Q: The target is a putative Se/S carrier protein-like domain-containing protein from Fusibacter, possibly just one domain of it: MLIAFESTHKAIRTERLLLDQMDIDMIPTPREIGASCGLSITFQIADLEIVKRCLLEEDKTGISLYQYNKEDEVKAIQKSWED

The starting binder is a nanobody, numbered sequentially along its chain: QVQLQESGGGLVQAGGSLRLSCAASGSTSNIFRMGWYRQAPGKEREFVAGIGIAGKTRYADSVKGRFTISRDNAKNTVYLQMNSLKPEDTAVYYCAVGLWPSVYAPIGTVEGYDYWGQGTQVTVSS

Co-folded model of the target and the binder:
Amino acid sequence: MLIAFESTHKAIRTERLLLDQMDIDMIPTPREIGASCGLSITFQIADLEIVKRCLLEEDKTGISLYQYNKEDEVKAIQKSWED
Amino acid sequence: QVQLQESGGGLVQAGGSLRLSCAASGSTSNIFRMGWYRQAPGKEREFVAGIGIAGKTRYADSVKGRFTISRDNAKNTVYLQMNSLKPEDTAVYYCAVGLWPSVYAPIGTVEGYDYWGQGTQVTVSS
């Protein structure tokens, strides 16, 4: 799973919220997503519900969720935060 | 409004093992981290181990490889398995929990925890 950000501030804030809770990586945003800030966070799909809980009270404007697989170029599929 | 109940402390010979437990009750839905601290007489309270809600762990260097932290999110309970105990491990051990706003503080800091247990004595004899 991948979180893309429109701003560096939101990327850093999200990293701080997740870093001590689960395994994450900060990576350059993959080209197929096209986010303006160029930073993304990857995490395990098993942690998705916990990520949603950590971000429950956050303003999600400019924060996008993707199903993402490095081995499959076509798998950058945007997902809803509400589900 | 979280209450913490520690158990499992006691007297053990050096090289022995103990398992500490701490159950949280009350308003537990926003517990995002759980941890263990200890305080020896005349010393400051020090971080021992912490665990995030998704299971990421962190240990003080002095206990790494000997102590294992775990949690049961369904029971809101944290455990500390203490192996290869040394006399230097003698202290009062405190359970601590951090709620959502405290997650901005690093897991190894006192500021990262909002509620504290009363402590359980661990004594390791030579």
């Amino acid at each position: 799973m991948l979180i893309a950000f429109e701003s560096t501030h939101k990327a850093i804030r999200t990293e701080r919220l997740l870093l001590d809770q689960m395994d994450i990586d900060m990576i350059p945003t993959p080209r197929e997503i096209g986010a303006s800030c160029g930073l993304s966070i990857t995490f395990q799909i098993a942690d998705l519900e916990i990520v949603k809980r950590c971000l429950l009270e956050e303003d999600k404007t400019g924060i996008s969720l993707y199903q993402y697989n490095k081995e499959d170029e076509v798998k950058a599929i945007q997902k809803s935060w509400e589900d | 409004q979280v209450q913490l109940q520690e158990s499992g402390g006691g007297l053990v010979q050096a090289g022995g093992s103990l398992r500490l437990s701490c159950a949280a009750s009350g308003s537990t839905s926003n517990i995002f981290r759980m941890g263990w601290y200890r305080q020896a007489p005349g010393k400051e309270r020090e971080f021992v181990a912490g665990i995030g809600i998704a299971g990421k762990t962190r240990y003080a260097d002095s206990v790494k490889g000997r102590f294992t932290i775990s949690r049961d999110n369904a029971k809101n309970t944290v455990y500390l398995q203490m192996n290869s105990l040394k006399p230097e491990d003698t202290a009062v051990y405190y359970c601590a929990v951090g709620l959502w706003p405290s997650v901005y503080a690093p897991i190894g800091t006192v500021e990262g925890y909002d509620y504290w247990g009363q402590g359980t004595q661990v004594t390791v004899s030579s």

Where does it sit?

A: Every structure and binding effect here is computed, not measured. The nanobody's CDR2 meets the target's helical L19, D20 and Q21 and the loop residue M22. CDR1 reaches target D20 and a second helical stretch at R53 and C54, while CDR3 touches target R13, L17, D20, E57 and E58.

Q: Binder G52 only grazes target D20 and Q21. Is G52I favourable or unfavourable for binding?

A: Unfavourable, by prediction, so the starting design remains the parent, the design each candidate is built on and compared with. No reliable pose emerges; there may be little room for a side chain here.

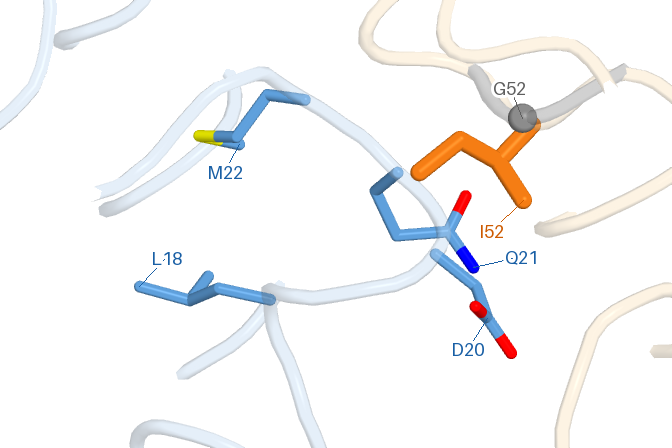
G52I laid onto the parent's pose near target L18, D20, Q21 and M22, with the old residue gray, the new one orange and the target blue. Only one of the repeated predictions is pictured each time, with dashes for its possible hydrogen bonds; the text follows the consensus of the predictions, so the two can differ.

Q: Binder F32 rests against target R53 and C54, and binder I107 lies against D20, hydrogen bonding to it through its backbone. Should I expect F32N with I107L to boost binding?

A: No, expect a decline, and the parent stays. The pose is uncertain. Losing the aromatic surface or moving the branch at 107 could each be responsible.

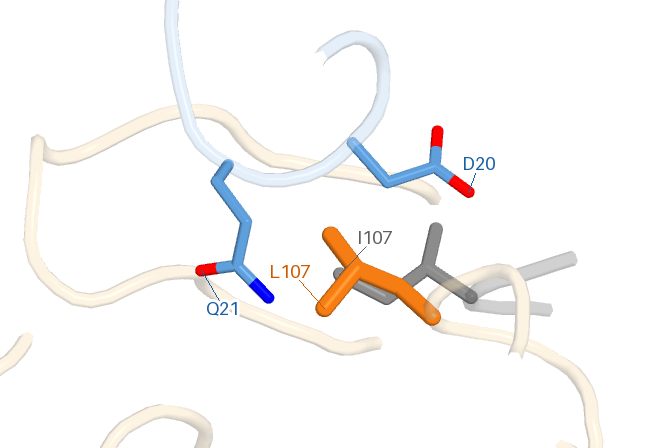
I107L beside target D20 and Q21.

Q: Binder S29 makes a backbone hydrogen bond to target R53. Binder Y104 hydrogen bonds to R13 and E58 and leans on R13 and L17. Does S29A with Y104F cost us anything?

A: No, predicted binding holds, though neither mutation is kept. A29 retains the backbone bond, and F104 retains the packing without the hydrogen bonds, suggesting that both hydroxyls are dispensable.

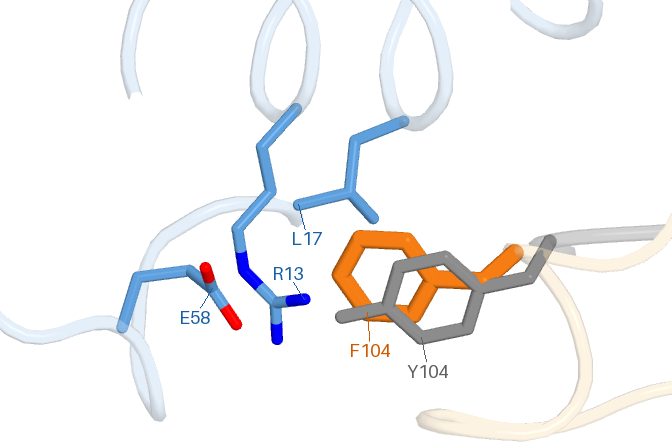
Y104F with target R13, L17 and E58.

Q: Binder K56 hydrogen bonds to the backbone of target L19 and lies along D20 and M22, while binder W100 touches E57. Is K56R with W100F favourable or unfavourable?

A: Neither; it looks neutral in prediction, and the parent is unchanged. Keeping the positive charge and an aromatic ring may suffice, but the placement is too doubtful to confirm that.

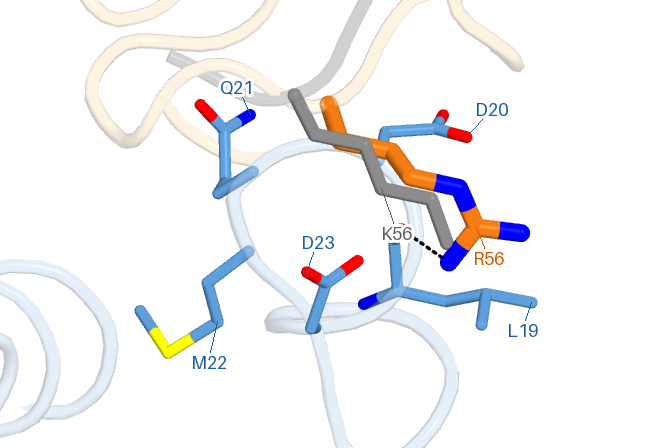
K56R beside target L19 through D23.

Q: The backbone of binder I53 hydrogen bonds to target Q21. Should I expect a boost from I53Y?

A: No, weaker binding is predicted, so it is dropped. There is no dependable pose, but a rigid ring may fit poorly between the target's helical stretches.

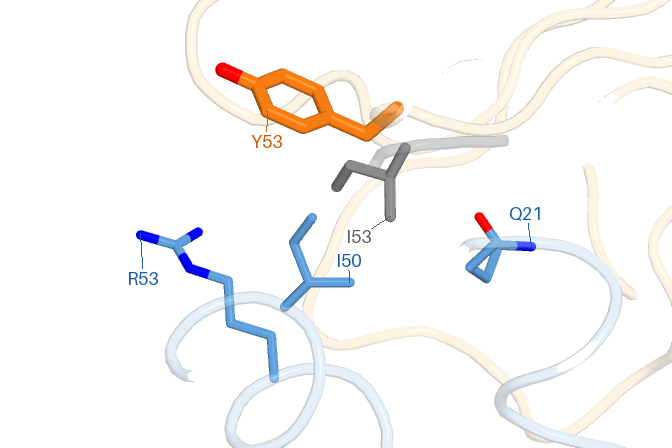
I53Y with target Q21, I50 and R53.

Q: Take binder F32, on target R53 and C54, and binder K56, on L19, D20 and M22. Does F32I with K56R cost anything?

A: Yes, modelled binding falls, the pose is unresolved, and the parent stands. K56R appears in a neutral pair, whereas both pairs replacing F32 decline. That casts suspicion on losing the ring, without isolating it.

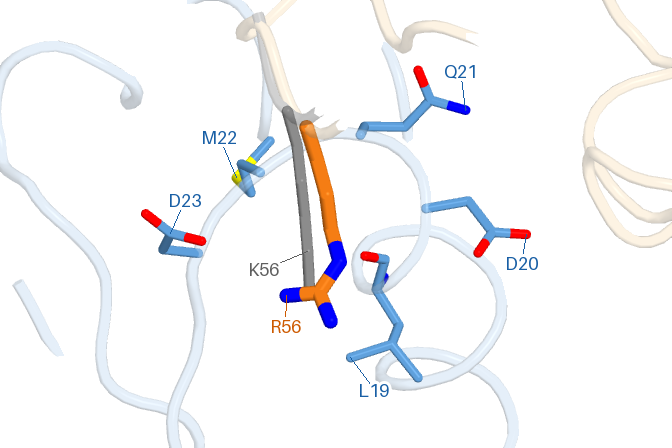
K56R near target L19, D20, Q21, M22 and D23.

Q: Back at binder I53, with its backbone bond to target Q21, is I53F favourable or unfavourable?

A: It is predicted to be unfavourable and is set aside. Its contacts are unclear, but since phenylalanine fares like tyrosine, the ring is a likelier problem than the hydroxyl.

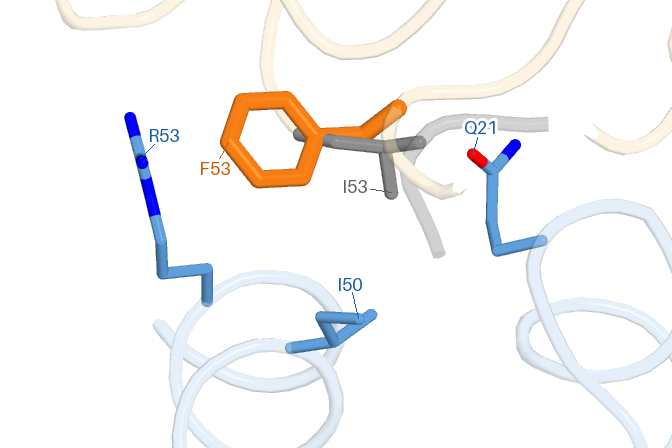
I53F with target Q21, I50 and R53.

Q: Binder G55 just brushes target Q21. Is G55N likely to boost binding?

A: No, expect no change, and glycine stays. Asparagine also only brushes Q21, so it probably finds room but nothing useful to hold.

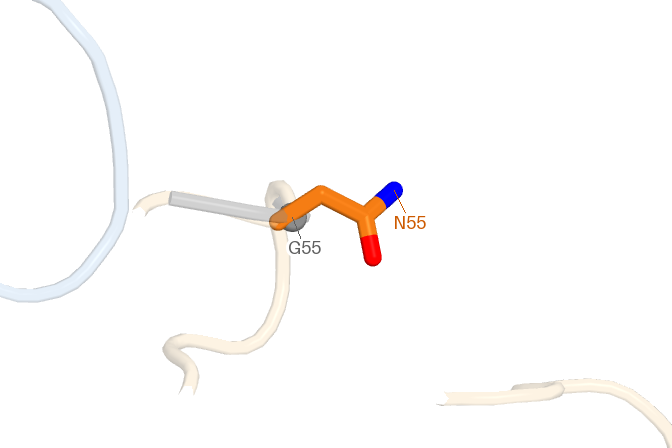
G55N, with no target residue close enough to draw.

Q: Binder G52 skims target D20 and Q21, and the backbones of binder I53 and I107 bond to Q21 and D20 respectively. Do G52P, I53P and I107V together cost us anything?

A: Yes, a loss is predicted, with no trustworthy pose, and none is retained. Proline restricts the backbone and lacks an amide hydrogen, so two in a row may distort CDR2. The smaller valine could contribute too.

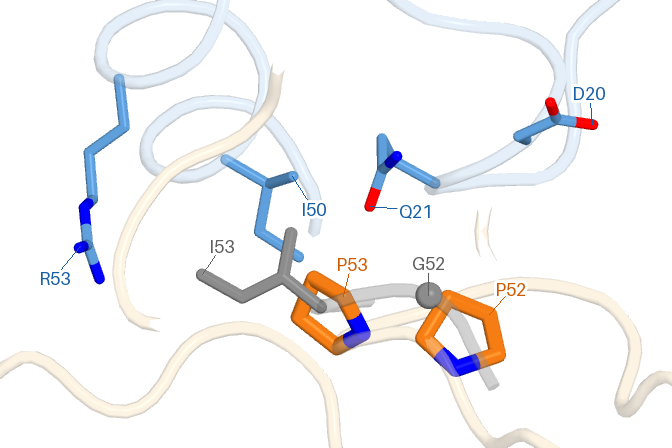
G52P and I53P near target D20, Q21, I50 and R53.

Q: Binder R33 forms a salt bridge with target D20, binder I53 has its bond to Q21, and binder V103 hardly reaches R16, L17 and Q21. Is combining R33L, I53L and V103P favourable or unfavourable?

A: Favourable, by prediction, and this becomes the parent. L33 gives up the salt bridge, L53 keeps the backbone bond and adds packing against target I50, and P103 settles against R13, R16 and L17. Elsewhere in the binder, F32 gains contact with target Q21 and P101 with C54, while W100 leaves E57 and Y104 stops packing against R13 and L17. The new nonpolar contacts plausibly outweigh the losses, but no single mutation can take the credit.

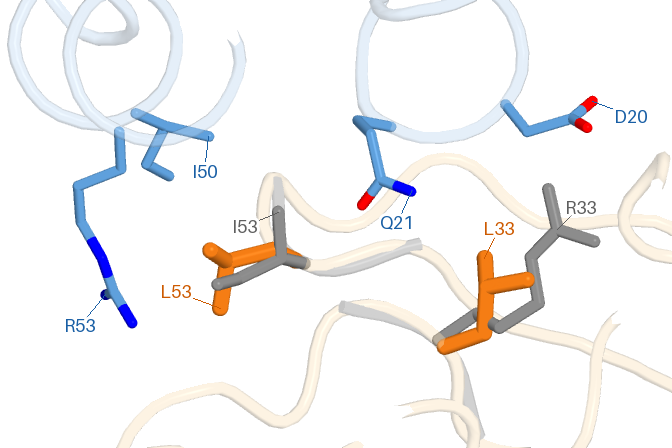
I53L and R33L with target D20, Q21, I50 and R53.

Q: Binder K56 now lies across target D20, Q21 and M22 and hydrogen bonds to the backbones of L19 and Q21. Should I expect K56G to help?

A: No, expect a steep decline, so lysine stays. The candidate cannot be placed reliably. Glycine removes both the long chain and its charged tip, which probably suits exposed carbonyls at the end of the target's helix.

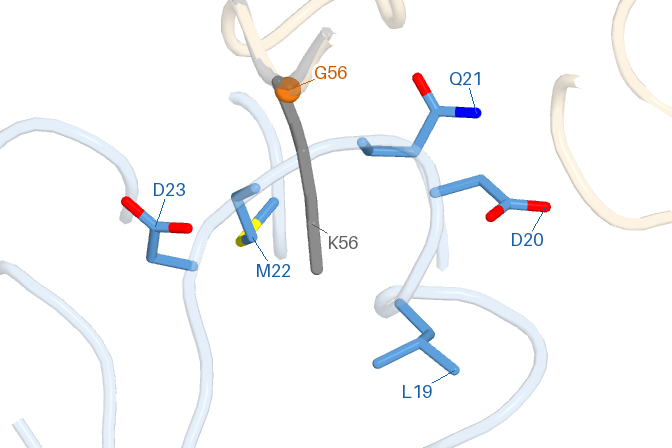
K56G laid onto the parent's pose beside target L19 through D23.

Q: Binder G52 still has only glancing contact with target D20 and Q21. Does G52S carry a cost?

A: Yes, computed binding weakens, and it is discarded. The pose is uncertain, but with even serine disfavoured, this position may need glycine's tiny size or its backbone freedom.

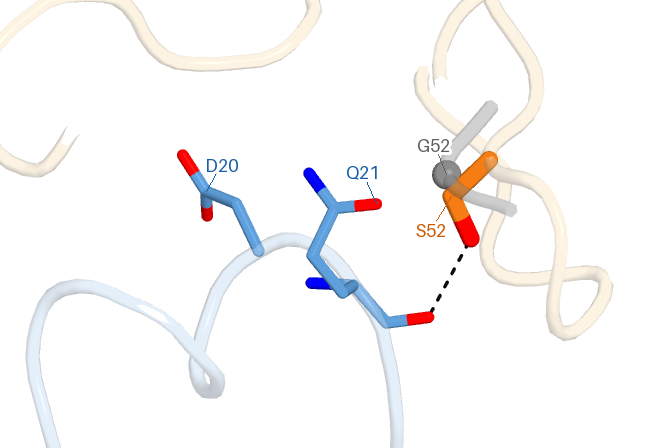
G52S beside target D20 and Q21.

Q: Given binder K56's contacts from target L19 to M22, is K56F favourable or unfavourable?

A: Strongly unfavourable in prediction, with no settled pose, so the parent holds. Bulk alone apparently cannot replace a flexible, positively charged hydrogen bond donor.

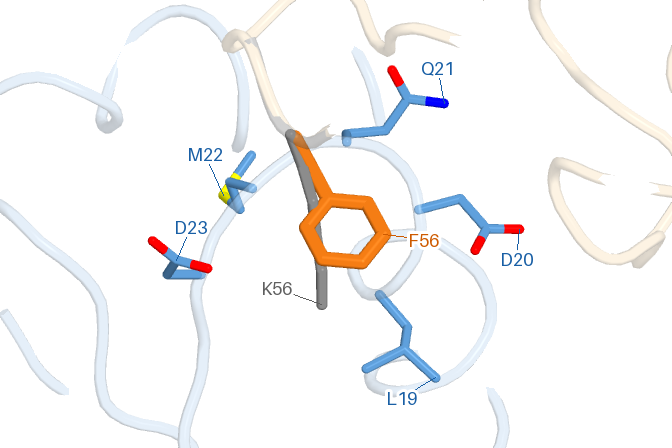
K56F laid onto the parent's pose beside target L19 through D23.

Q: Binder P101 sits against target L17 and C54. Should I expect P101L to boost binding?

A: Yes, a boost is predicted, making this the parent. L101 keeps both contacts and adds target Q21, probably filling the space between the helical stretches more fully. Binder F32 gains a backbone hydrogen bond to Q21, and binder K56 trades its bond to L19 for a salt bridge with target D23.

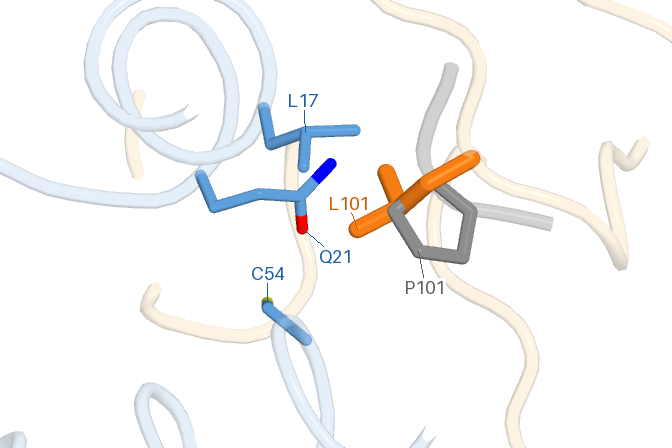
P101L with target L17, Q21 and C54.

Q: Binder W100 has no lasting target contact in this parent. Does W100K cost us anything?

A: No, it gains predicted binding and is carried forward. Lysine makes no steady contact either, so the contacts do not explain the gain.

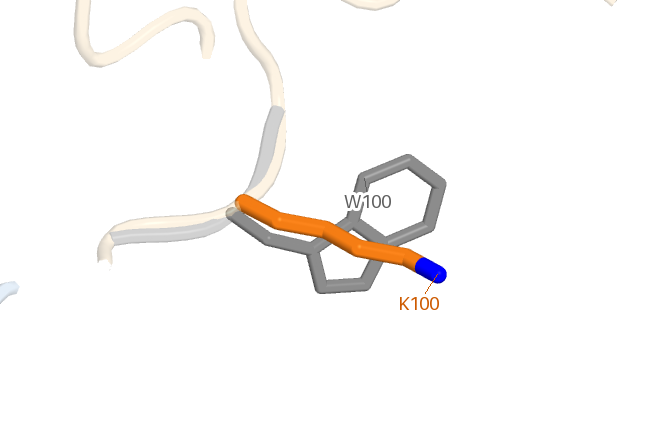
W100K, with no target residue near enough to show.

Q: Binder N30 hydrogen bonds to target R53, while binder L53 bonds to Q21 and touches I50. Is N30S with L53I favourable or unfavourable?

A: Unfavourable, as modelled, and neither is kept. Both hydrogen bonds survive, but I53 leans on target Q21 instead of I50. Binder F32 loses its contacts with Q21 and binder G55 its backbone bond there, although K56 regains target L19. Isoleucine branches nearer the backbone and may reach I50 less well, but N30S could share the blame.

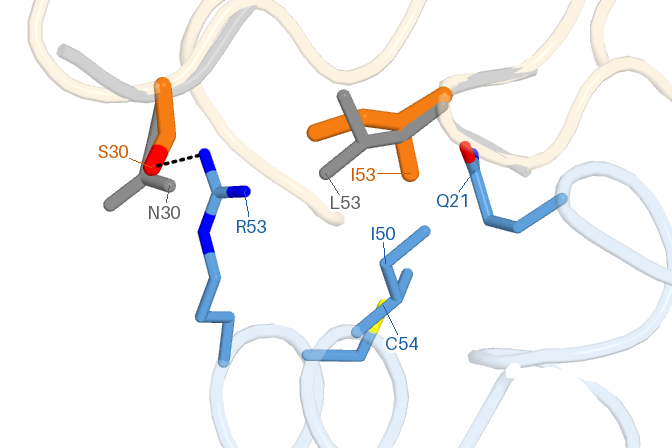
L53I and N30S with target Q21, I50, R53 and C54.

Q: Binder S29 bonds to target R53, binder L53 meets Q21 and I50, and binder K56 spans D20 to D23. Should I expect a boost from S29R, L53D and K56R together?

A: No, expect a large drop, leaving the parent in place. No credible pose emerges. Aspartate would put a charge beside the target's nonpolar I50, and R29 might repel target R53, but the effects cannot be separated.

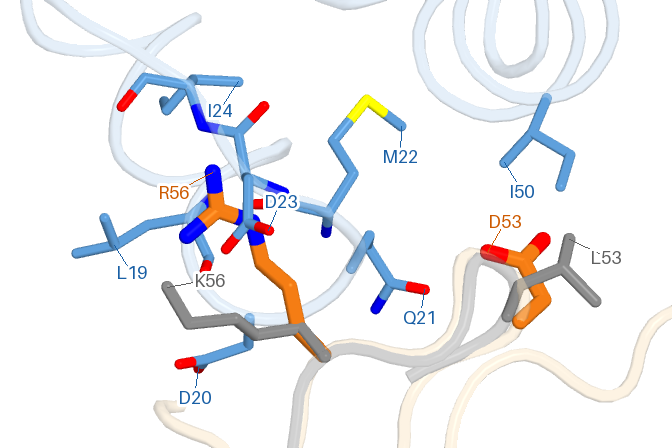
K56R and L53D laid onto the parent's pose near target L19 through I24 and I50.

Q: Neither binder L99 nor G112 consistently touches the target. Does L99S with G112A cost anything?

A: No, predicted binding improves, and both enter the parent. Neither new residue makes steady contact. Binder K56 regains its bond to target L19, while binder N30 loses its bond to R53 and F32 its contacts with Q21. These shifts do not clearly explain the gain; an effect on CDR3's shape is possible.

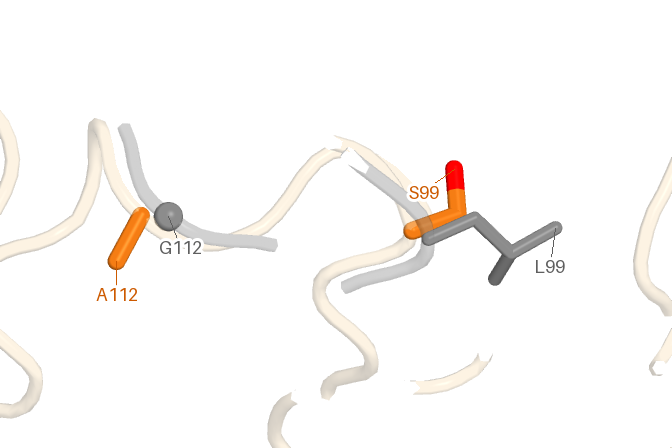
L99S and G112A, with no target residue close enough to draw.

Q: Here binder K56 bonds to the backbone of target L19 and rests on D20 and M22. Is K56F favourable or unfavourable in this setting?

A: It is predicted to be very unfavourable, and lysine is retained. The pose shifts and F56 has no stable target contact, suggesting that lysine helps fix the binder's position.

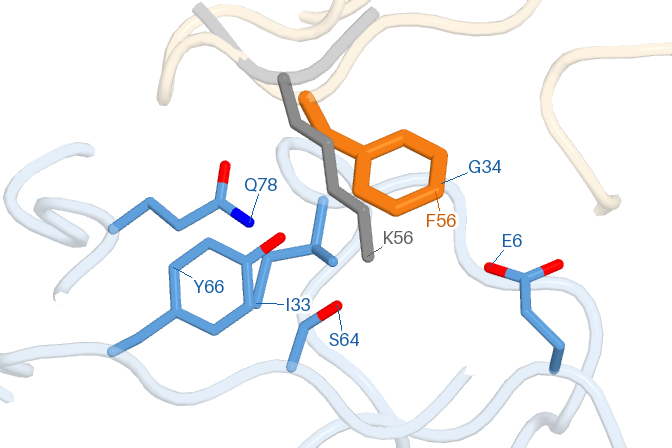
K56F, with the parent laid onto the new pose near target E6, I33, G34, S64, Y66 and Q78.

Q: Which design comes out best overall?

A: The one carrying R33L, I53L, L99S, W100K, P101L, V103P and G112A. Its predicted binding is far better than the starting design's, and its interface is modelled with confidence.

Its sequence is: QVQLQESGGGLVQAGGSLRLSCAASGSTSNIFLMGWYRQAPGKEREFVAGIGLAGKTRYADSVKGRFTISRDNAKNTVYLQMNSLKPEDTAVYYCAVGSKLSPYAPIGTVEAYDYWGQGTQVTVSS

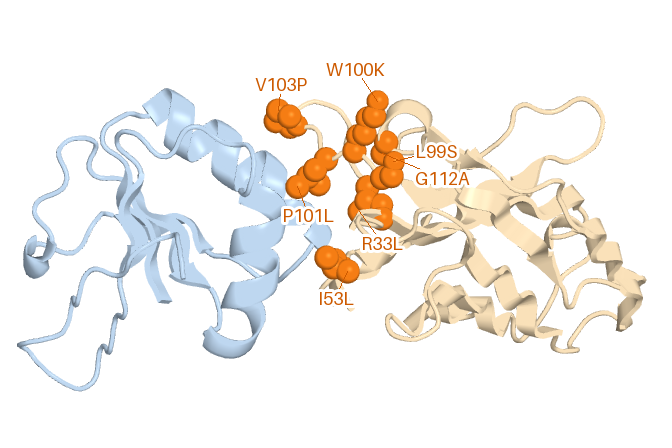
The final complex, with the target pale blue, the binder pale orange and side chains that differ from the start as orange spheres.

Q: What does this target want from a binder?

A: The predictions favour backbone hydrogen bonds surrounded by well-fitted nonpolar side chains. The backbones of binder L53 and A54 hold target Q21, that of I107 holds D20, and that of S29 holds R53. Around them, binder L53 covers target I50, A54 meets M22 and I50, L101 spans L17, Q21 and C54, P103 lies along R13, R16 and L17, and F32 rests on C54. Leucine at 101 is supported by a single mutation, while the case for L53, P103 and F32 comes from combinations.

They also strongly favour lysine at binder 56, against target L19, D20 and M22; arginine looks tolerable there in only one pairing. On the binder, they disfavour glycine or phenylalanine at 56, replacing glycine at 52, and aromatic rings at 53. Less certainly, they argue against proline or aspartate at 53 and against removing the ring at 32.